# Mutating a nanobody against a Uma2 family endonuclease

The target is a Uma2 family endonuclease from Carboxydocella: MDQQQEKLYTVQDYLDLDEGARVELIGGRFYAMVPAPSRQHQKIIGKLFLNLGNYLTKKGGPCEVYLSPFDVYLSEYDVVQPDLTVICDPAKLSKRGCEGAPDLIIEVVSPSNAAMDYVKKLHLYHQFKVKEYWIVNPQSRKLTRYLLNEDYQYGEPEVYTGGTITFSLFPDLAINLEELFDE

The starting binder is a 122-residue nanobody: QVQLQESGGGLVQAGGSLRLSCAASGTIFRYSFMGWYRQAPGKERELVAGIFLLGRTKYADSVKGRFTISRDNAKNTVYLQMNSLKPEDTAVYYCAVPDAGISIEEVDGAYWGQGTQVTVSS

Backbone model:
Amino acid sequence: MDQQQEKLYTVQDYLDLDEGARVELIGGRFYAMVPAPSRQHQKIIGKLFLNLGNYLTKKGGPCEVYLSPFDVYLSEYDVVQPDLTVICDPAKLSKRGCEGAPDLIIEVVSPSNAAMDYVKKLHLYHQFKVKEYWIVNPQSRKLTRYLLNEDYQYGEPEVYTGGTITFSLFPDLAINLEELFDE
Amino acid sequence: QVQLQESGGGLVQAGGSLRLSCAASGTIFRYSFMGWYRQAPGKERELVAGIFLLGRTKYADSVKGRFTISRDNAKNTVYLQMNSLKPEDTAVYYCAVPDAGISIEEVDGAYWGQGTQVTVSS
């Protein structure tokens, strides 16, 4: 049976797109980014950014936090724009964004993109060994966290529906889930 | 699975040149960074030169202007052209891909080649 094999697009194809294109490149395929996020999505990201930003400013050191849109170049075939990205190795930062795996990625999902985050992006971030990956679901009020173990594999995820969570990357920084999800 | 194979080392007189090659197997070459490191007797390994996926390069101060790193994606190979070699460049040279989440200057958890000896005589 003769099937048209899908063309695999590269980072160069991504860089050649018209300014204003809103896509991610995953496994050599383009995925359109969903329309503008909901008010709740923005509120959650804003709270996380303020918490991390204030903490990093007070602490000092090399870690920086970024909001989407912000390019993360993981491979020749993979460019993503996570909702929130923390990078602690300054050598990975360039004028275009992050060249390499960030230390922490947080994605806030919606019903229309939950499979992307729970399937494609989980696989991607595991493949490129992102140390800490959070999937935040405002509708179920659930936070799922993947951490690399000492064998550089994601183990079983941690699932939180309430209470206080500390960042593995920053053990003295905590958030409260009730406050995070508070409308 | 990651495998790295270095070649091109040897003995050379001061002022000479050598070209090191590192062939990477599998999908390792598609990572965002690959580097050359060296370790002289009694010293810690140090980053010599690195190249990012999009071609941006980084060099140790001691080799700037003398060494050039490049990559050939079609051959999954990274090269280190070493010119104007000095006796202080004598070391075992390793290519490496730092694994996820580590600094390109820290070497724990990286995938390493076996190393190739470079000896520069005066």

The target site combines aromatic residues (Tyr73, Tyr77, Phe128, Tyr152), charged ones (Glu76, Asp89, Lys92, Glu99, Lys129) and small ones (Ala91, Gly100, Ala101). Numbering is sequential along each chain, with no antibody scheme.

Every structure and change in binding here is a computed prediction, not a measurement. Each round mutates the incumbent, the best binder so far, within its binding loops, CDR1 to CDR3.

## Round 1

Problem: What is the impact of arginine 30 to serine on binding strength?

Solution: Predicted strength is essentially unaffected. With or without this CDR1 charge, the binder cannot be placed reliably on the target. The starting design remains the incumbent.

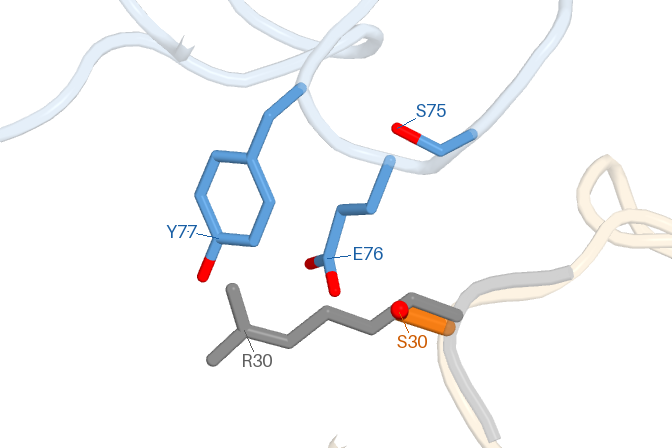
Arginine 30 to serine, with the old side chain gray, the new one orange, and target Ser75, Glu76 and Tyr77 blue. Only one of the repeated predictions is pictured each time, with dashes for its possible hydrogen bonds; some don't hold up in repeat predictions, and the text doesn't count them.

## Round 2

Problem: Does mutating leucines 53 and 54 to phenylalanine improve the fit to the target?

Solution: No, predicted binding worsens. CDR2 gains aromatic bulk, but there are no dependable contacts to explain the decline.

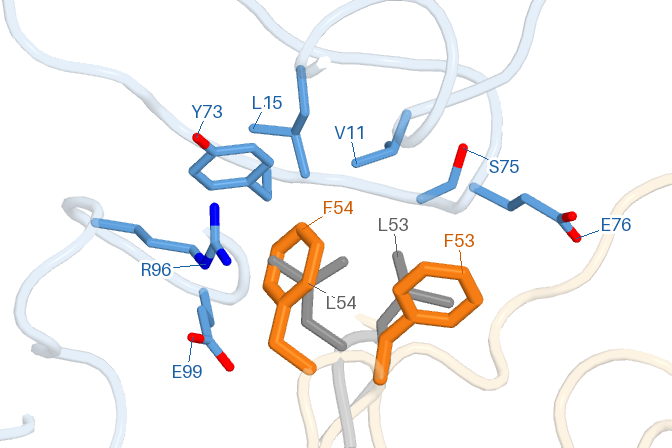
Leucines 53 and 54 to phenylalanine, with target Val11, Tyr73 and Glu99.

## Round 3

Problem: Could you say whether the binder attaches better after aspartate 99 to glutamate?

Solution: No, it is predicted to attach less well. This CDR3 mutation keeps the charge and adds a carbon, so length may matter, although neither version docks convincingly.

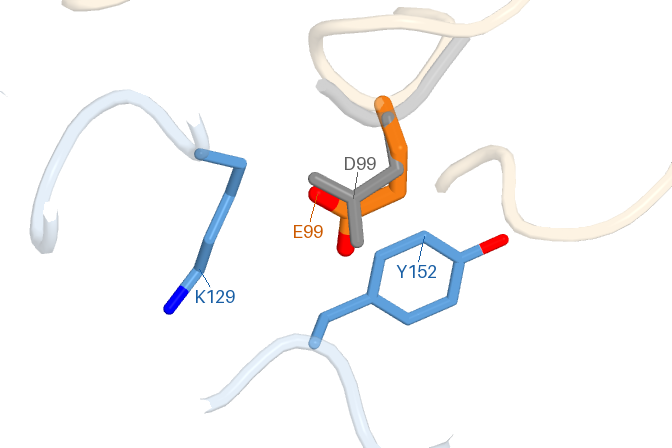
Aspartate 99 to glutamate, with target Lys129 and Tyr152.

## Round 4

Problem: Would tyrosine 31 to phenylalanine, arginine 56 to asparagine, aspartate 99 to lysine and isoleucine 102 to glutamate disrupt binding?

Solution: Yes, modelled binding suffers. Three of the mutations alter charge, but the placement is uncertain and none can be singled out.

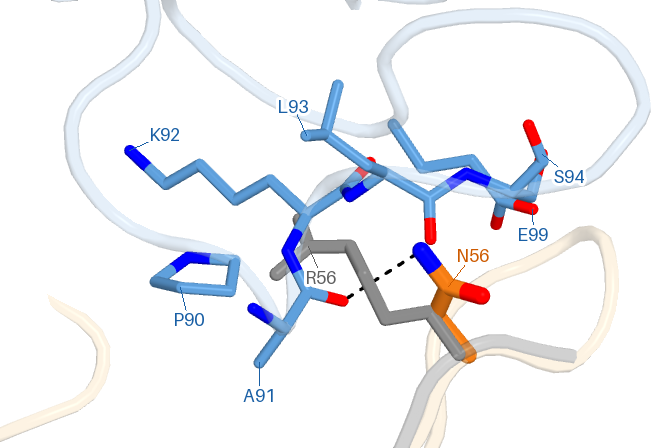
Arginine 56 to asparagine, with target Ala91, Ser94 and Glu99, the old binder overlaid on the new pose.

## Round 5

Problem: How does arginine 56 to tyrosine affect binding strength?

Solution: Predicted strength decreases. Arginine's charge or reach may be useful in CDR2, though no trustworthy structure shows how at this stage.

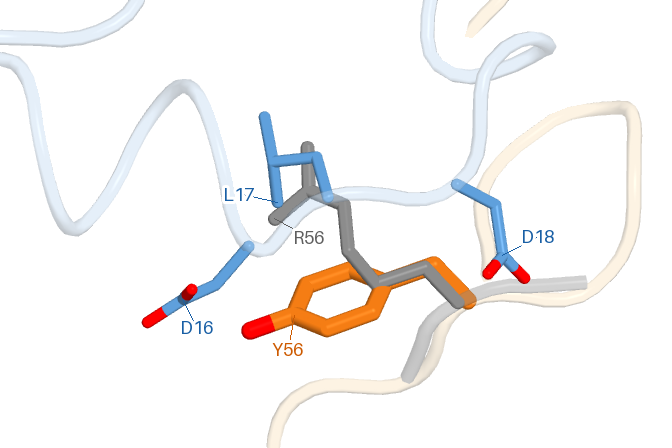
Arginine 56 to tyrosine, with target Asp16, Leu17 and Asp18, the old binder overlaid on the new pose.

## Round 6

Problem: Do arginine 30 to glycine, serine 32 to glutamine, leucine 53 to methionine and aspartate 108 to proline improve complementarity?

Solution: No, computed binding is about unchanged. Despite mutations in all three loops, the binder's position stays unresolved.

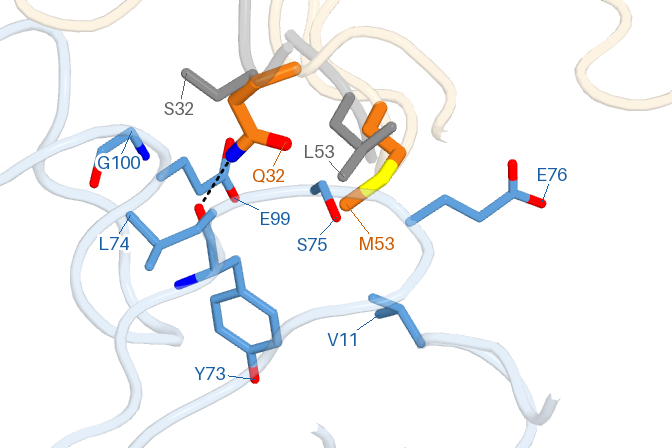
Leucine 53 to methionine and serine 32 to glutamine, with target Tyr73, Leu74 and Glu99.

## Round 7

Problem: Does the binder attach better after serine 32 to threonine, phenylalanine 52 to tryptophan, glycine 101 to serine and serine 103 to threonine?

Solution: No, it is predicted to attach about as before. Contacts do appear: Thr32 meets target Leu74, Trp52 meets target Ala91 and Glu99, and Thr103 meets target Asp89, while Ser101 grazes target Lys92, Lys129 and Lys131. They bring no clear advantage, so the starting design stays.

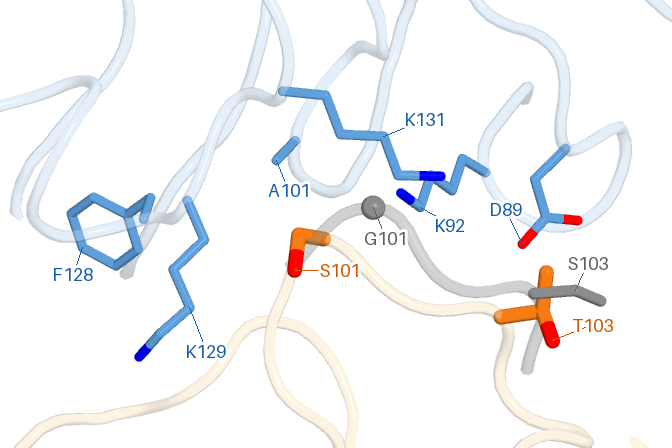
Glycine 101 to serine and serine 103 to threonine, with target Asp89, Lys92 and Lys129.

## Round 8

Problem: Would arginine 30 to lysine, phenylalanine 52 to isoleucine, alanine 100 to proline and isoleucine 104 to leucine disrupt binding?

Solution: Yes, predicted binding weakens. Proline restricts the backbone, but without a reliable complex the cause remains open.

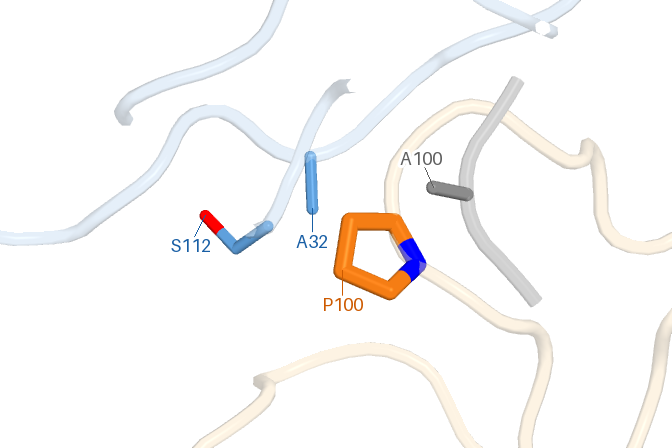
Alanine 100 to proline, with target Ala32 and Ser112, the old binder overlaid on the new pose.

## Round 9

Problem: What do serine 32 to tyrosine and glycine 109 to lysine do to binding strength?

Solution: Predicted strength increases greatly. The previously unplaced binder now docks, with Tyr32 in CDR1 against target Lys92, Glu99 and Gly100, and Lys109 in CDR3 against target Tyr152. Both larger side chains plausibly add packing surface, though their shares are not separated here. This design becomes the incumbent.

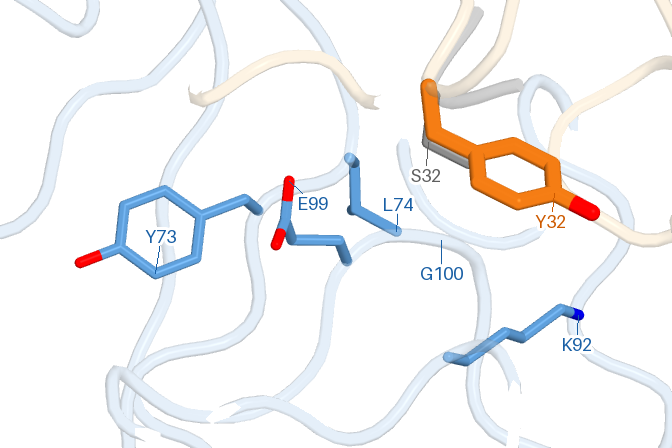
Serine 32 to tyrosine, with target Lys92, Glu99 and Gly100.

## Round 10

Problem: Do arginine 30 to asparagine, tyrosine 32 to glutamate, phenylalanine 52 to aspartate and serine 103 to aspartate improve the interface?

Solution: No, predicted binding worsens sharply, and the defined pose is lost. In the incumbent, Arg30 touches target Phe128, Tyr32 and Phe52 both touch target Glu99, and Ser103 hydrogen-bonds to target Asp89. Placing three acids beside acidic target residues may cause repulsion, on top of the lost packing.

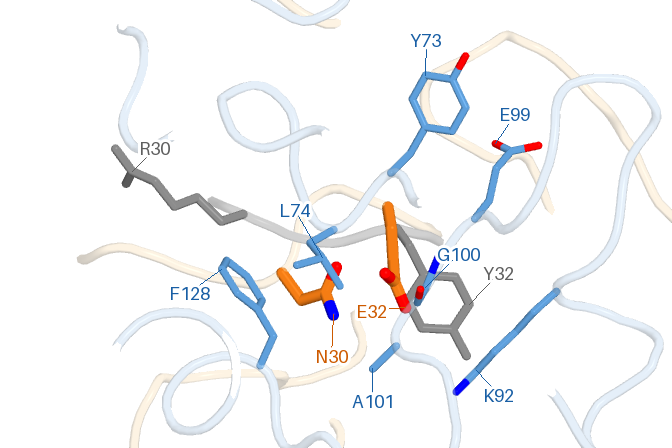
Tyrosine 32 to glutamate and arginine 30 to asparagine, overlaid on the earlier pose, with target Glu99 and Phe128.

## Round 11

Problem: Could you say whether the binder attaches better after methionine 34 to lysine?

Solution: Yes, it is predicted to attach better. Neither residue at this CDR1 position keeps contact with the target, so the effect may be indirect. Lys34 joins the incumbent.

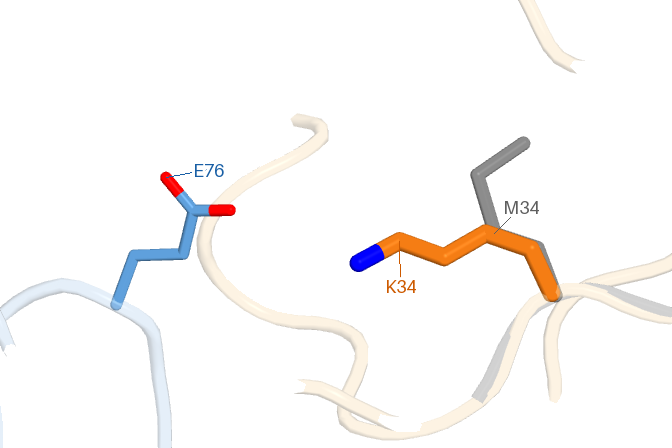
Methionine 34 to lysine, with target Glu76.

## Round 12

Problem: Would phenylalanine 52 to glutamine, leucine 53 to tyrosine, isoleucine 104 to leucine and lysine 109 to asparagine disrupt binding?

Solution: Yes, modelled binding is severely disrupted, leaving no credible placement. In the incumbent, Phe52 and Ile104 touch target Ala91, Leu53 lies against target Tyr73, Ser75 and Glu76, and Lys109 meets target Tyr152. Reshaping these contacts together probably spoils the fit.

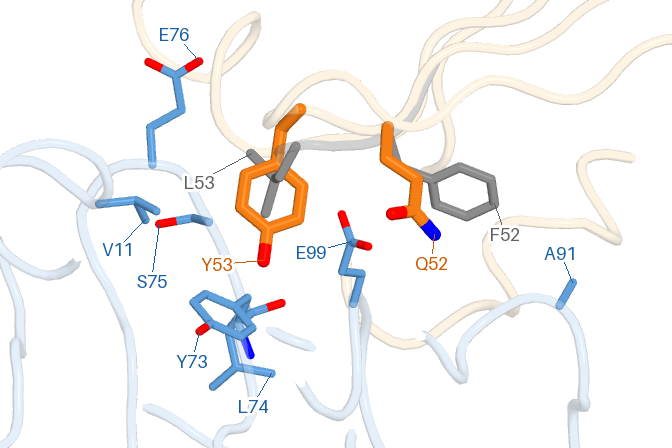
Leucine 53 to tyrosine and phenylalanine 52 to glutamine, overlaid on the earlier pose, with target Tyr73, Ala91 and Glu99.

## Round 13

Problem: What is the impact of proline 98 to valine on binding strength?

Solution: Predicted strength increases. Neither residue steadily touches the target, but replacing proline may let CDR3 settle differently. Binder Ile102 gains contact with target Lys129, while Phe52 leaves target Ala91 and Glu99, and Lys109 leaves target Tyr152. Val98 is carried forward.

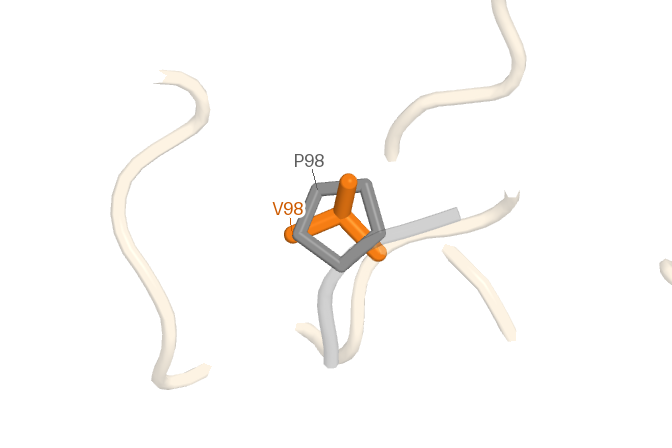
Proline 98 to valine, with no target residue near enough to draw.

## Round 14

Problem: Do tyrosine 32 to aspartate and leucine 53 to threonine improve complementarity?

Solution: No, computed binding is far worse, and the docking becomes unreliable. The pair removes the ring lying on target Lys92, Glu99 and Gly100 and shortens the side chain against target Tyr73. Either loss could contribute.

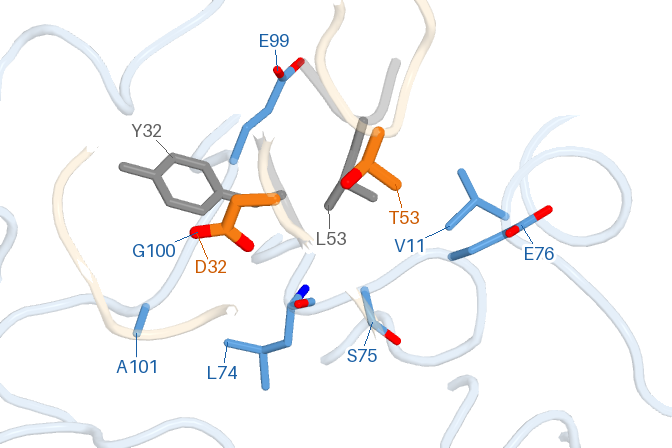
Tyrosine 32 to aspartate and leucine 53 to threonine, with target Ser75, Glu76 and Glu99.

## Round 15

Problem: Does the binder attach better after glutamate 106 to aspartate?

Solution: No, the prediction is about as before. Neither acid at this CDR3 position holds a target contact. Binder Lys109 regains target Tyr152, but the incumbent stands.

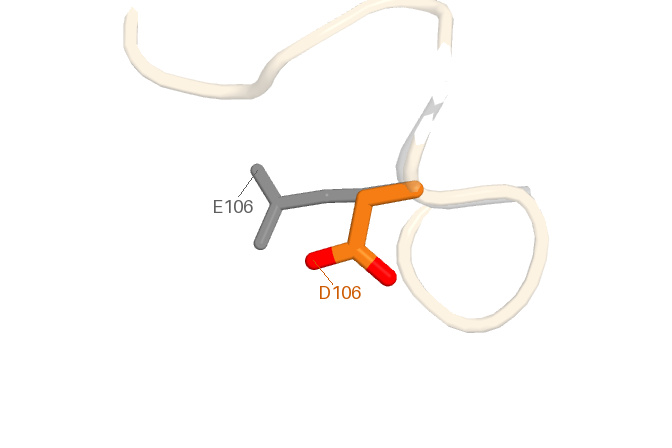
Glutamate 106 to aspartate, with no target residue near enough to draw.

## Round 16

Problem: Would glutamate 105 to tyrosine disrupt binding?

Solution: No, predicted binding looks undisturbed. This CDR3 position makes no lasting target contact either way. Binder Phe52 returns to target Glu99, but the mutation is not adopted in this round.

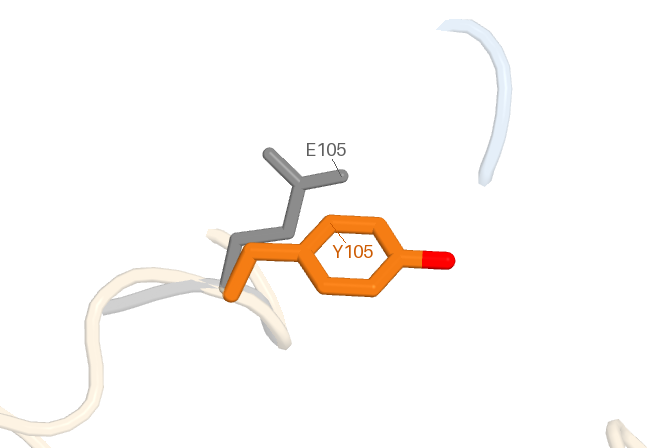
Glutamate 105 to tyrosine, with no target residue near enough to draw.

## Round 17

Problem: How does tyrosine 32 to aspartate alone affect binding strength?

Solution: Predicted strength decreases steeply. Packing against target Lys92, Glu99 and Gly100 gives way to an uncertain pose, even with binder Leu53 intact. Aspartate probably covers too little surface and brings a negative charge too near target Glu99.

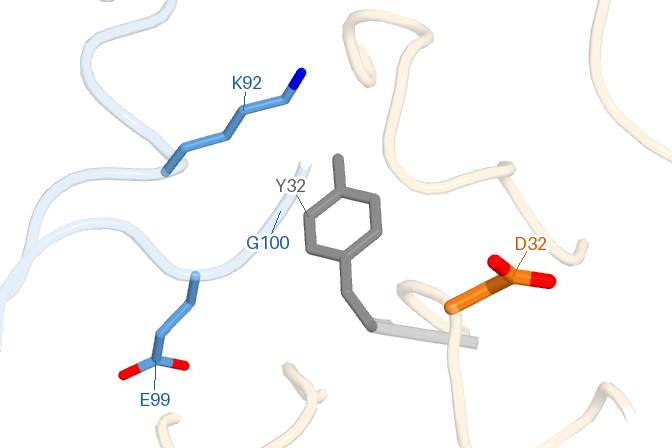
Tyrosine 32 to aspartate, with target Lys92, Glu99 and Gly100.

## Round 18

Problem: Do isoleucine 28 to threonine, phenylalanine 29 to serine, glutamate 105 to tyrosine and glutamate 106 to aspartate improve the interface?

Solution: Yes, predicted binding improves, and all four are kept. In CDR1, Ser29 retains phenylalanine's backbone hydrogen bond with target Glu76 and its packing against Glu76 and Tyr77. The other three positions have no stable target contact before or after.

Elsewhere, binder Phe52, Leu54 and Lys109 gain target Glu99, Val11 and Tyr152 respectively, while Leu53 loses its backbone hydrogen bond to target Glu99. The mutations at 105 and 106 are each neutral alone, suggesting that the gain comes from the CDR1 pair or from the combination.

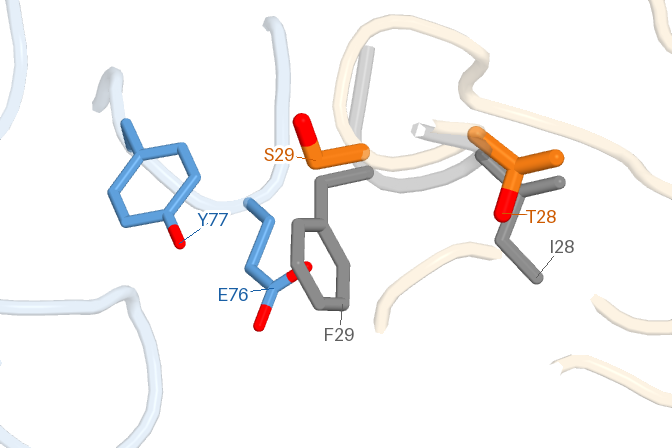
Phenylalanine 29 to serine and isoleucine 28 to threonine, with target Glu76 and Tyr77.

## What does this target want from a binder?

The best design carries Thr28, Ser29, Tyr32, Lys34, Val98, Tyr105, Asp106 and Lys109, and is predicted to bind far better than the start.

Its sequence is: QVQLQESGGGLVQAGGSLRLSCAASGTTSRYYFKGWYRQAPGKERELVAGIFLLGRTKYADSVKGRFTISRDNAKNTVYLQMNSLKPEDTAVYYCAVVDAGISIYDVDKAYWGQGTQVTVSS

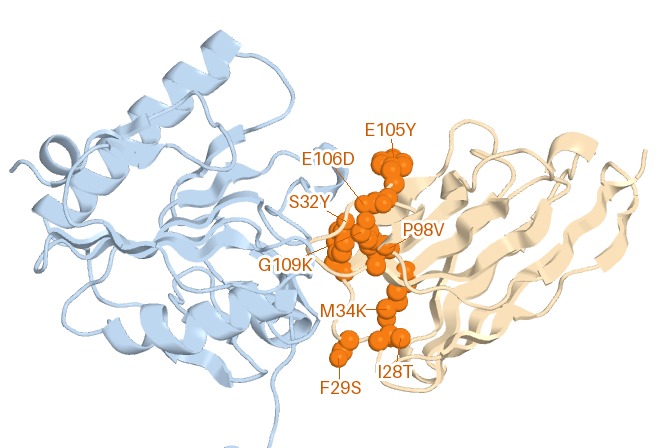
The final complex, with the target pale blue, the binder pale orange and side chains that differ from the start as orange spheres.

In CDR1, the predictions most clearly favor tyrosine at 32, against target Lys92, Glu99 and Gly100. Position 29 hydrogen-bonds through its backbone and can be small. Arg30 bonds to the backbone of target Gln127, although it lies near the like charge of target Lys129.

In CDR2, they favor hydrophobic side chains: Phe52 against target Glu99, and Leu53 and Leu54 against target Tyr73. Positively charged Arg56 forms a salt bridge with target Glu99 and a hydrogen bond to the backbone of target Ala91.

In CDR3, they favor a short acid, Asp99, paired with target Lys129. The binder's small Ala100 and Gly101 form backbone hydrogen bonds with target Ala101 and Phe128. Ile102 and Lys109 rest against target Tyr152, and Ile104 against target Ala91. Most of these preferences rest on modelled contacts rather than single mutations.

The predictions argue against an acid at 32 and against reshaping several packing residues at once. Glutamate at 99, tyrosine at 56 and paired phenylalanines at 53 and 54 also fare worse, though only the starting design tests them. Positions without direct contacts still deserve attention, since Lys34 and Val98 each improve predicted binding.